Target, a DUF6538 domain-containing protein from Oceanospirillales (possibly one domain of it): MLHKLVQKHHPFVVLRGNTYYFRYALPLHLRKLGPTLPAEVKRSLSTDSFTEAVSMVGAKFPLIKLLRRCQDASVIQSLLGRLVDFSAQLKDWVDE

Starting binder, a nanobody (VHH), numbered sequentially rather than by an antibody scheme: EVQLVESGGGLVQAGGSLRLSCVASGIIFWDSIMAWYRQPPGNERDWVATIFASLSEYADSVKGRFTVSRDNAKNTLYLQMNSLEPEDTATYYCWDFQHLIWGQGTLVTVSS

Modelled complex:
């Protein structure tokens, strides 16, 4: 059990206690675009399943790719808001 | 009511082109993060392209061949598909990240 948890990792997925979290650290070149941009965003995935957590975060990959190309702080702020909203992706992936 | 309706699918020979459309109603289209996904027969849906404002990004498998665009006056999202290959055969769906809805899909069949 412990070896399985230690041997598994995924970008942007962190375990805190019994619950997986999404964590995205904003790259320095994006943070520089505006003084109000956060150093990171973080959100509970409300699951103790690594496989489910990876699936939920994987659904955010299109937004992460888009975010890397942003040059406008207000667009970055809007994308960060969408990035941490897991209500639809939890419903879509779990219910399917 | 919020709706997305895809169209433009069909049968096309390898090397050919198609343009898909997705007409949105009941949403604030200009502020939406929109995407195209595709579901090959017997497989899961795969991400194809995403657009927000003037930014767009693509899956590696379609980069250079597909172009996503939008016409905010017509509440329409487009996917221009060039140099089509049999592996592009799938049902194509549009998706709205903000309103969390799918369209009904449009089938693209690429023959060799």
């Amino acid at each position: 059990m412990l070896h399985k948890l230690v041997q598994k990792h995924h970008p942007f997925v962190v375990l805190r206690g019994n619950t997986y979290y999404f964590r995205y650290a904003l790259p320095l070149h994006l943070r520089k675009l505006g003084p109000t941009l956060p150093a990171e965003v973080k959100r509970s995935l409300s699951t103790d399943s690594f496989t489910e957590a990876v699936s939920m975060v994987g659904a955010k990959f299109p937004l992460i790719k888009l975010l890397r190309r942003c040059q406008d702080a207000s667009v970055i702020q809007s994308l960060l808001g969408r990035l941490v909203d897991f209500s639809a992706q939890l419903k879509d992936w779990v219910d399917e | 009511e919020v709706q997305l309706v895809e169209s433009g699918g069909g049968l096309v020979q390898a090397g050919g082109s198609l343009r898909l459309s997705c007409v949105a109603s009941g949403i604030i289209f200009w502020d939406s993060i929109m995407a195209w996904y595709r579901q090959p027969p017997g497989n899961e849906r795969d991400w194809v392209a995403t657009i927000f404002a003037s930014l767009s990004e693509y899956a590696d498998s379609v980069k250079g061949r597909f172009t996503v665009s939008r016409d905010n006056a017509k509440n329409t999202l487009y996917l221009q598909m060039n140099s089509l290959e049999p592996e592009d055969t799938a049902t194509y769906y549009c998706w709205d990240f903000q309103h969390l809805i799918w369209g009904q899909g449009t089938l693209v069949t690429v023959s060799s």

The site is a mostly helical surface of the target, where nonpolar residues such as Pro62, Leu63, Leu66, Val75 and Leu79 lie alongside the positively charged Lys65, Arg69 and Arg82. The starting nanobody meets it with all three CDR loops and the framework residue Trp47, and its CDR3 extends to a target loop at Ala88. Every structure and effect here comes from computer prediction, with nothing measured in a lab. Each candidate is compared with the baseline, the best design up to that point.

The first candidate carries F52L in CDR2, where the binder's Phe52 lies against the target's Val75, Ser78 and Leu79. It is expected to be a weaker binder, and no reliable pose emerges. Leucine is still hydrophobic, but it probably cannot cover this patch as a broad, flat ring does.

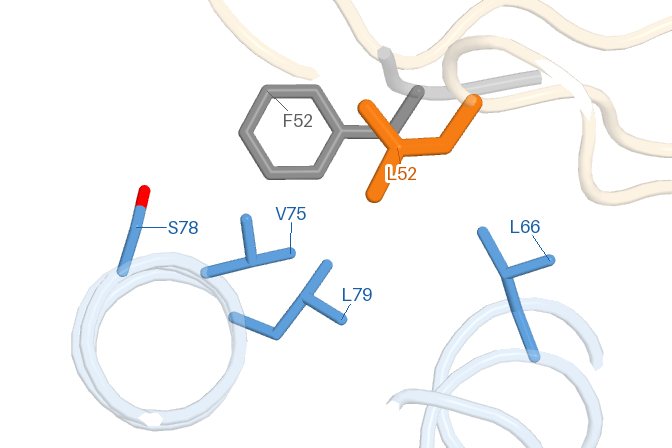
F52L near the target's Leu66, Val75, Ser78 and Leu79, with the old side chain gray, the new one orange and target residues blue. Throughout, dashed lines are the polar contacts of just the one model drawn; a bond that most other predictions lack is treated as absent in the text.

The edit I33V shortens a CDR1 side chain that touches the target's Leu63, Leu79 and Arg82. The result is a predicted gain, and this candidate becomes the baseline. Valine stays against Leu63 and Arg82 but lets go of Leu79. Losing a contact does not explain an improvement, though the smaller side chain may let its neighbors settle more comfortably.

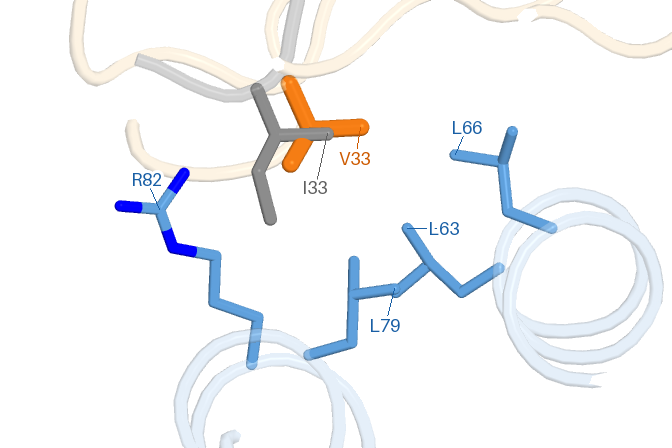
I33V with the target's Leu63, Leu66, Leu79 and Arg82.

Y58F removes the hydroxyl from a CDR2 tyrosine that only grazes the target's Lys65. Predicted binding is essentially unchanged, so the edit is not kept. Phenylalanine grazes the same lysine, while the binder's Leu100 loses a contact with the target's Gln89. The hydroxyl seems to contribute little at this edge.

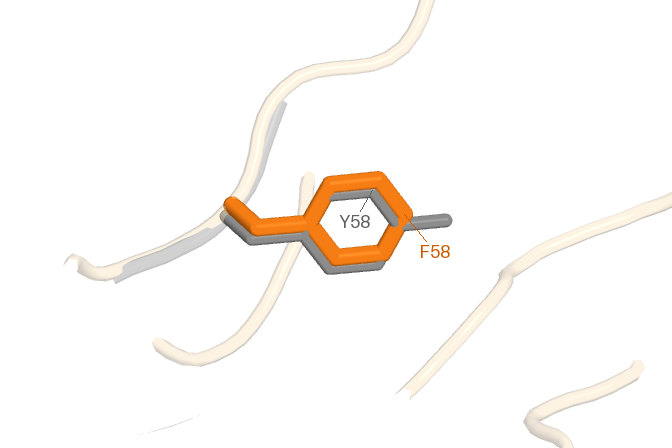
Y58F, with no target residue near enough to be drawn.

F52L is now tested on the baseline containing Val33, where the binder's Phe52 still covers the target's Val75, Ser78 and Leu79. Again there is a predicted loss, with no dependable pose. The same result in two backgrounds strengthens the inference that the ring's size and shape matter.

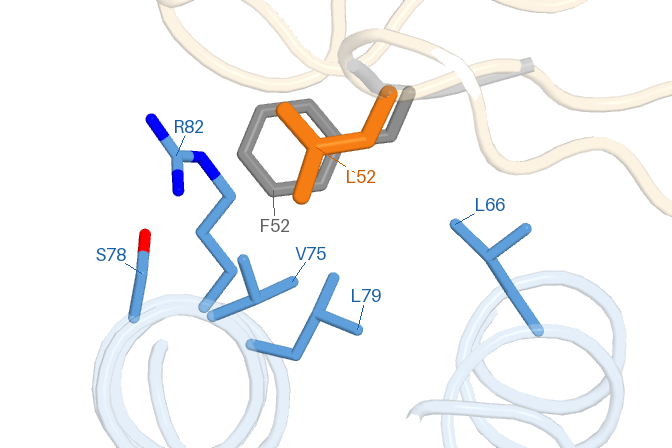
F52L beside the target's Leu66, Val75, Ser78, Leu79 and Arg82.

The next candidate combines D31E and F52H. In CDR1, Asp31 forms a salt bridge and a backbone hydrogen bond with the target's Arg82, while Phe52 occupies its patch around the target's Val75 and Leu79. The pair is expected to weaken binding, and the complex cannot be placed with confidence. Histidine is smaller and more polar than phenylalanine, and the longer glutamate could misalign the salt bridge. Either edit might be responsible.

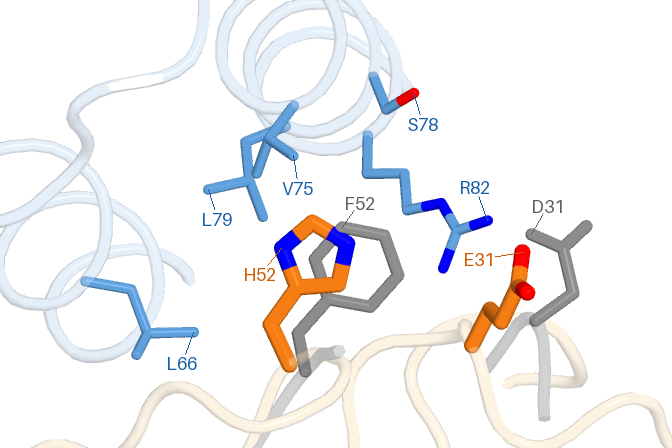
D31E and F52H laid onto the baseline's pose, near the target's Val75, Ser78, Leu79 and Arg82.

L55D and L100W also come together. Leu55 in CDR2 touches the target's Cys70, and Leu100 in CDR3 rests on the target's Ala88 and Gln89. A large predicted loss follows, leaving no trustworthy pose. Aspartate puts a charge where there was a nonpolar contact, and tryptophan may be too bulky for the target loop, but their effects cannot be separated.

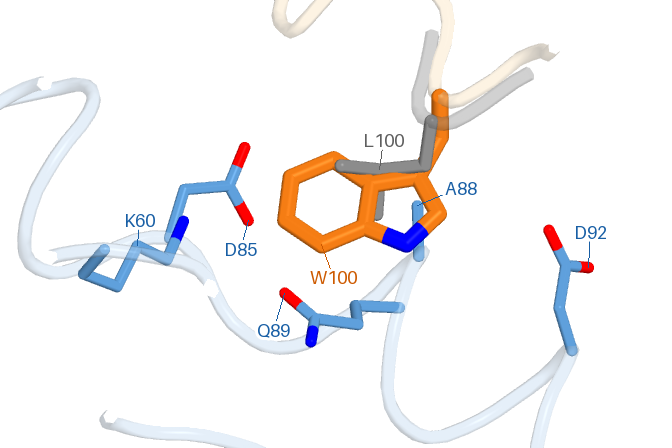
L100W laid onto the baseline's pose, with the target's Asp85, Ala88, Gln89 and Asp92 nearby.

Q98Y replaces a CDR3 glutamine that, in this baseline, only brushes the target's Arg82. This candidate is expected to be a weaker binder. Its pose is too uncertain for contacts to be read. Tyrosine can stack against arginine in general, but here there may be too little room for its ring.

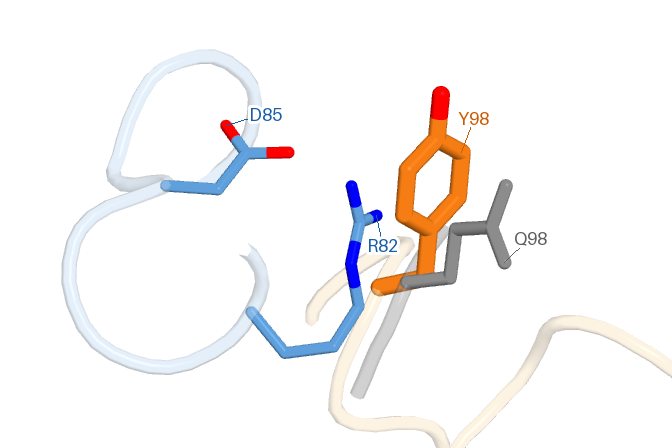
Q98Y next to the target's Arg82 and Asp85.

With V33R, the edit falls on the binder's valine that sits against the target's Leu63 and Arg82. Predicted binding drops sharply, and no credible pose is found. A long, positive side chain probably suits neither neighbor, crowding the leucine and repelling the arginine.

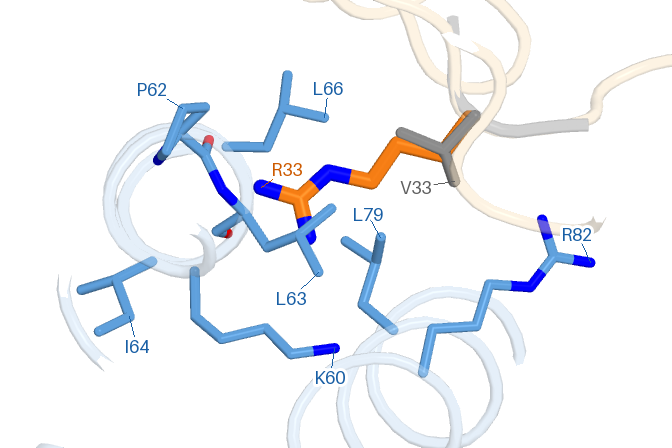
V33R laid onto the baseline's pose, among target residues including Leu63, Leu66, Leu79 and Arg82.

S56N changes a CDR2 serine that makes a backbone hydrogen bond to the target's Arg69. The prediction hardly moves, and the baseline stands. Asparagine lacks that bond and makes only glancing contact with the target's Leu66, which suggests that the bond is dispensable in this setting.

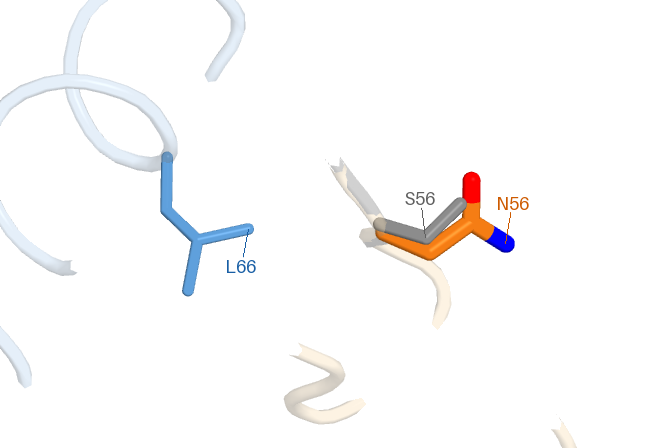
S56N beside the target's Leu66.

Q98N keeps the amide of the binder's Gln98, the residue skimming the target's Arg82, but shortens its side chain by one carbon. This is a large predicted gain, giving a new baseline with Val33 and Asn98. Asparagine packs against Arg82, and the binder's Val33 now reaches the target's Leu79. Meanwhile, the binder's Asp31 loses its salt bridge and hydrogen bond to Arg82, and its Leu100 leaves the target's Gln89. A compact residue at 98 probably permits a closer fit, consistent with the result for tyrosine. Notice that a design can give up a salt bridge and still improve in prediction.

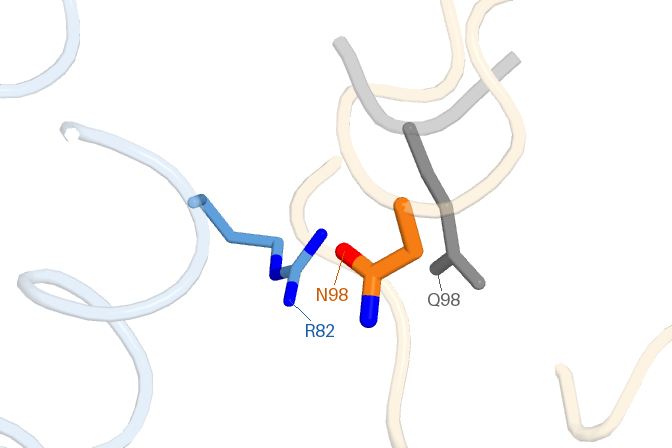
Q98N with the target's Arg82.

F97L alters CDR3 where Phe97 presses on the target's Pro62, Leu63 and Arg82. The candidate is expected to be a much weaker binder and has no well-defined pose. Aromatic rings often pack well against proline, and leucine probably cannot supply the same flat surface.

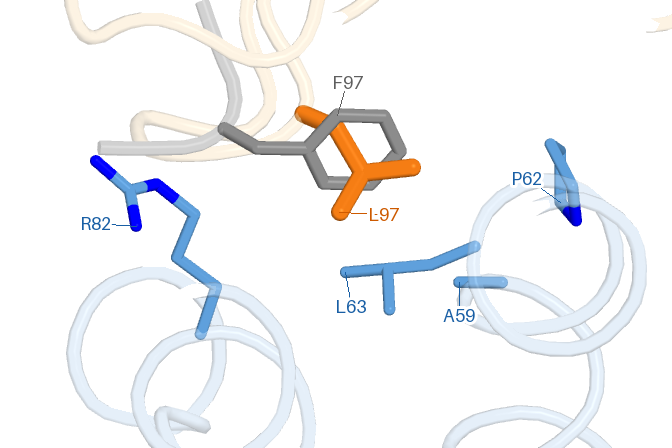
F97L with the target's Ala59, Pro62, Leu63 and Arg82.

Another candidate pairs E57D with L100K. Glu57 in CDR2 lies along the target's Lys65, Leu66 and Arg69, forming a salt bridge with Arg69, while the binder's Leu100 now contacts the target's Ser87 and Ala88. The combination is expected to be a stronger binder, and both edits enter the baseline. Asp57 forms its salt bridge with Lys65 instead, while still touching Arg69. Lys100 lies along the target's Asp85, Ser87 and Gln89, makes a salt bridge with Asp85, and hydrogen-bonds to the backbone of Asp85 and Ser87 and to the Ser87 side chain. Its own backbone pairs with that of the target's Leu90, against which the binder's Ile101 now packs. Lysine plausibly suits this loop because its amino group can engage both an acid and exposed backbone oxygens. Neither edit is tested alone, however, so the credit belongs to the pair.

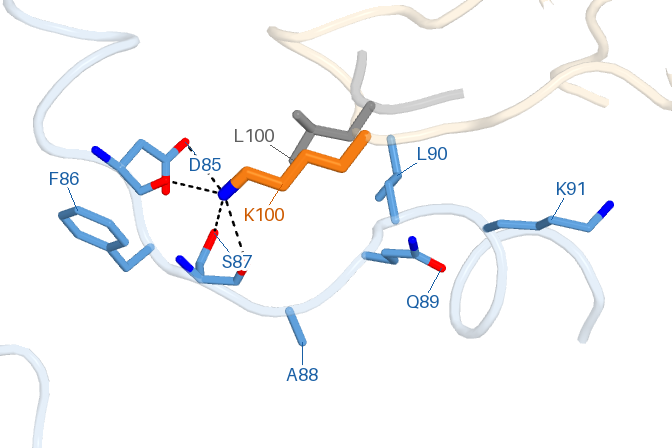
L100K along the target loop that includes Asp85, Ser87, Gln89 and Leu90.

S56A and F97H are then made together. The binder's Ser56 has its backbone hydrogen bond to the target's Arg69, and its Phe97 now rests on the target's Pro62 and Leu63. The predicted loss is large, with no reliable pose to inspect. Given the earlier results at these positions, the smaller, polar ring at 97 is the likelier cause, although alanine at 56 cannot be excluded.

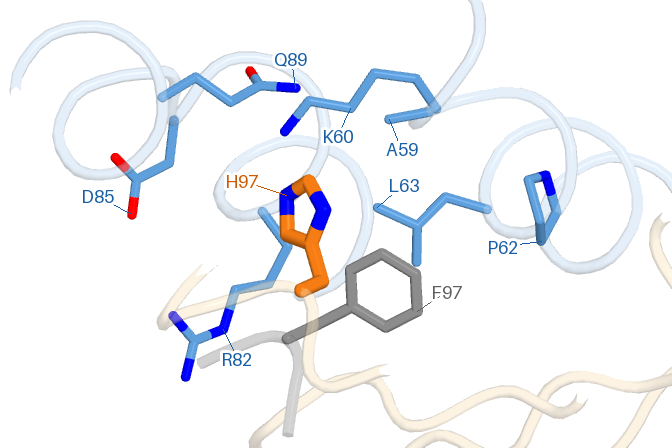
F97H among target residues including Pro62, Leu63 and Arg82.

F97R substitutes arginine for the binder's ring on the target's Pro62 and Leu63. Binding is expected to be far weaker, and the pose becomes uncertain. A flexible, charged side chain is probably a poor match for this nonpolar spot, especially with the target's Arg82 nearby.

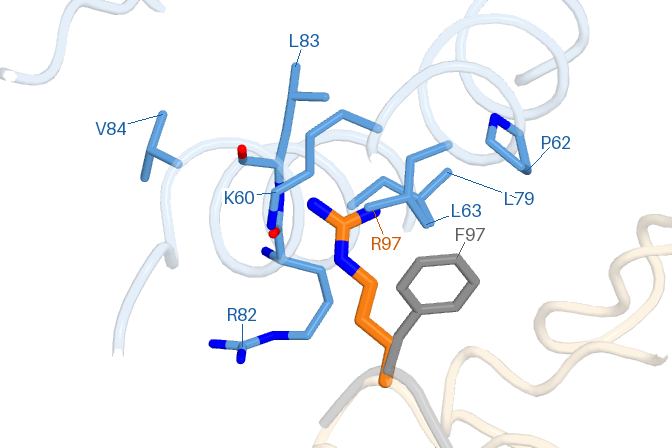
F97R laid onto the baseline's pose, near the target's Lys60, Pro62, Leu63 and Arg82.

F97I puts a branched hydrophobic residue in place of the same ring on the target's Pro62 and Leu63. Here too the outcome is a large predicted loss. Isoleucine holds Leu63 but misses Pro62. Elsewhere, the binder's Val33 leaves the target's Leu79, and its Lys100 loses the hydrogen bonds to the backbone of the target's Asp85 and Ser87. The binder's Phe52 gains contact with the target's Arg82, and its Asp31 recovers the salt bridge and hydrogen bond there, without making up the difference. The ring at 97 seems to help position the whole interface.

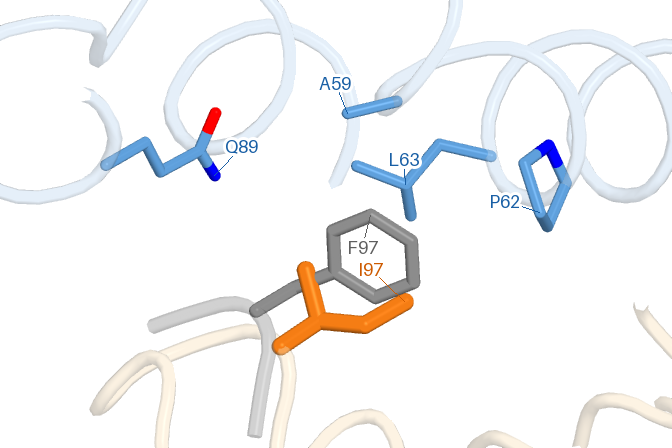
F97I with the target's Ala59, Pro62, Leu63 and Gln89.

F97M exchanges the binder's Phe97, still on the target's Pro62 and Leu63, for a flexible nonpolar chain. This candidate is expected to bind much more weakly. Methionine also retains only Leu63. The binder's Val33 and Ile101 lose the target's Leu79 and Leu90, respectively, and its Lys100 loses the hydrogen bond to the backbone of the target's Asp85. Hydrophobicity alone appears insufficient without a shape that also covers the proline.

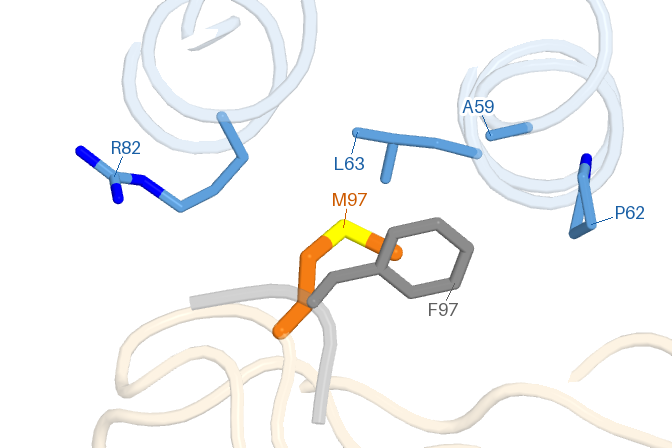
F97M with the target's Ala59, Pro62, Leu63 and Arg82.

W30S replaces a CDR1 tryptophan that has no consistent contact with the target. There is no appreciable predicted change, and the edit is not carried forward. Serine makes no lasting contact either, so even a large change in size seems to matter little outside the interface.

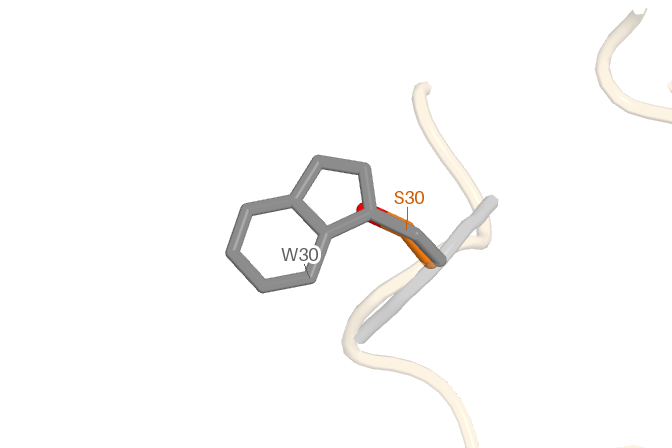
W30S, with no target residue within drawing range.

The best design overall carries I33V, E57D, Q98N and L100K. It has a confidently modelled interface and is expected to be a much stronger binder than the start.

Final sequence: EVQLVESGGGLVQAGGSLRLSCVASGIIFWDSVMAWYRQPPGNERDWVATIFASLSDYADSVKGRFTVSRDNAKNTLYLQMNSLEPEDTATYYCWDFNHKIWGQGTLVTVSS

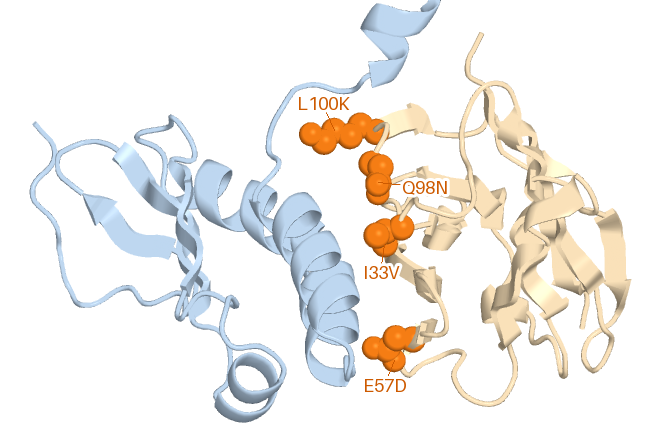
The whole final complex, with the target pale blue, the binder pale orange and the side chains that differ from the start as orange spheres.

For this target, the predictions favor a nonpolar center with phenylalanine at binder positions 97 and 52, the former over the target's Pro62 and Leu63 and the latter over its Val75, Ser78 and Leu79. They also favor compact residues near the target's Arg82: a small hydrophobic valine at binder position 33, packing on the target's Leu63 and Leu79, and a short amide at 98. The binder's Trp47 and Leu55 add packing around the target's Pro62 and Cys70, respectively, though neither is varied alone.

Around that center, the predictions favor complementary charges, supported as a pair: aspartate at binder position 57 facing the target's Lys65, and lysine at 100 reaching into the target's Asp85 loop, with the binder's Ile101 against the target's Leu90. Binder positions 30, 56 and 58 tolerate the single edits tried, and the salt bridge from the binder's Asp31 appears optional. The changes to avoid, as modelled, are aliphatic, polar or charged replacements for the two phenylalanines, arginine at 33, a bulky ring at 98, and the combination of aspartate at 55 with tryptophan at 100.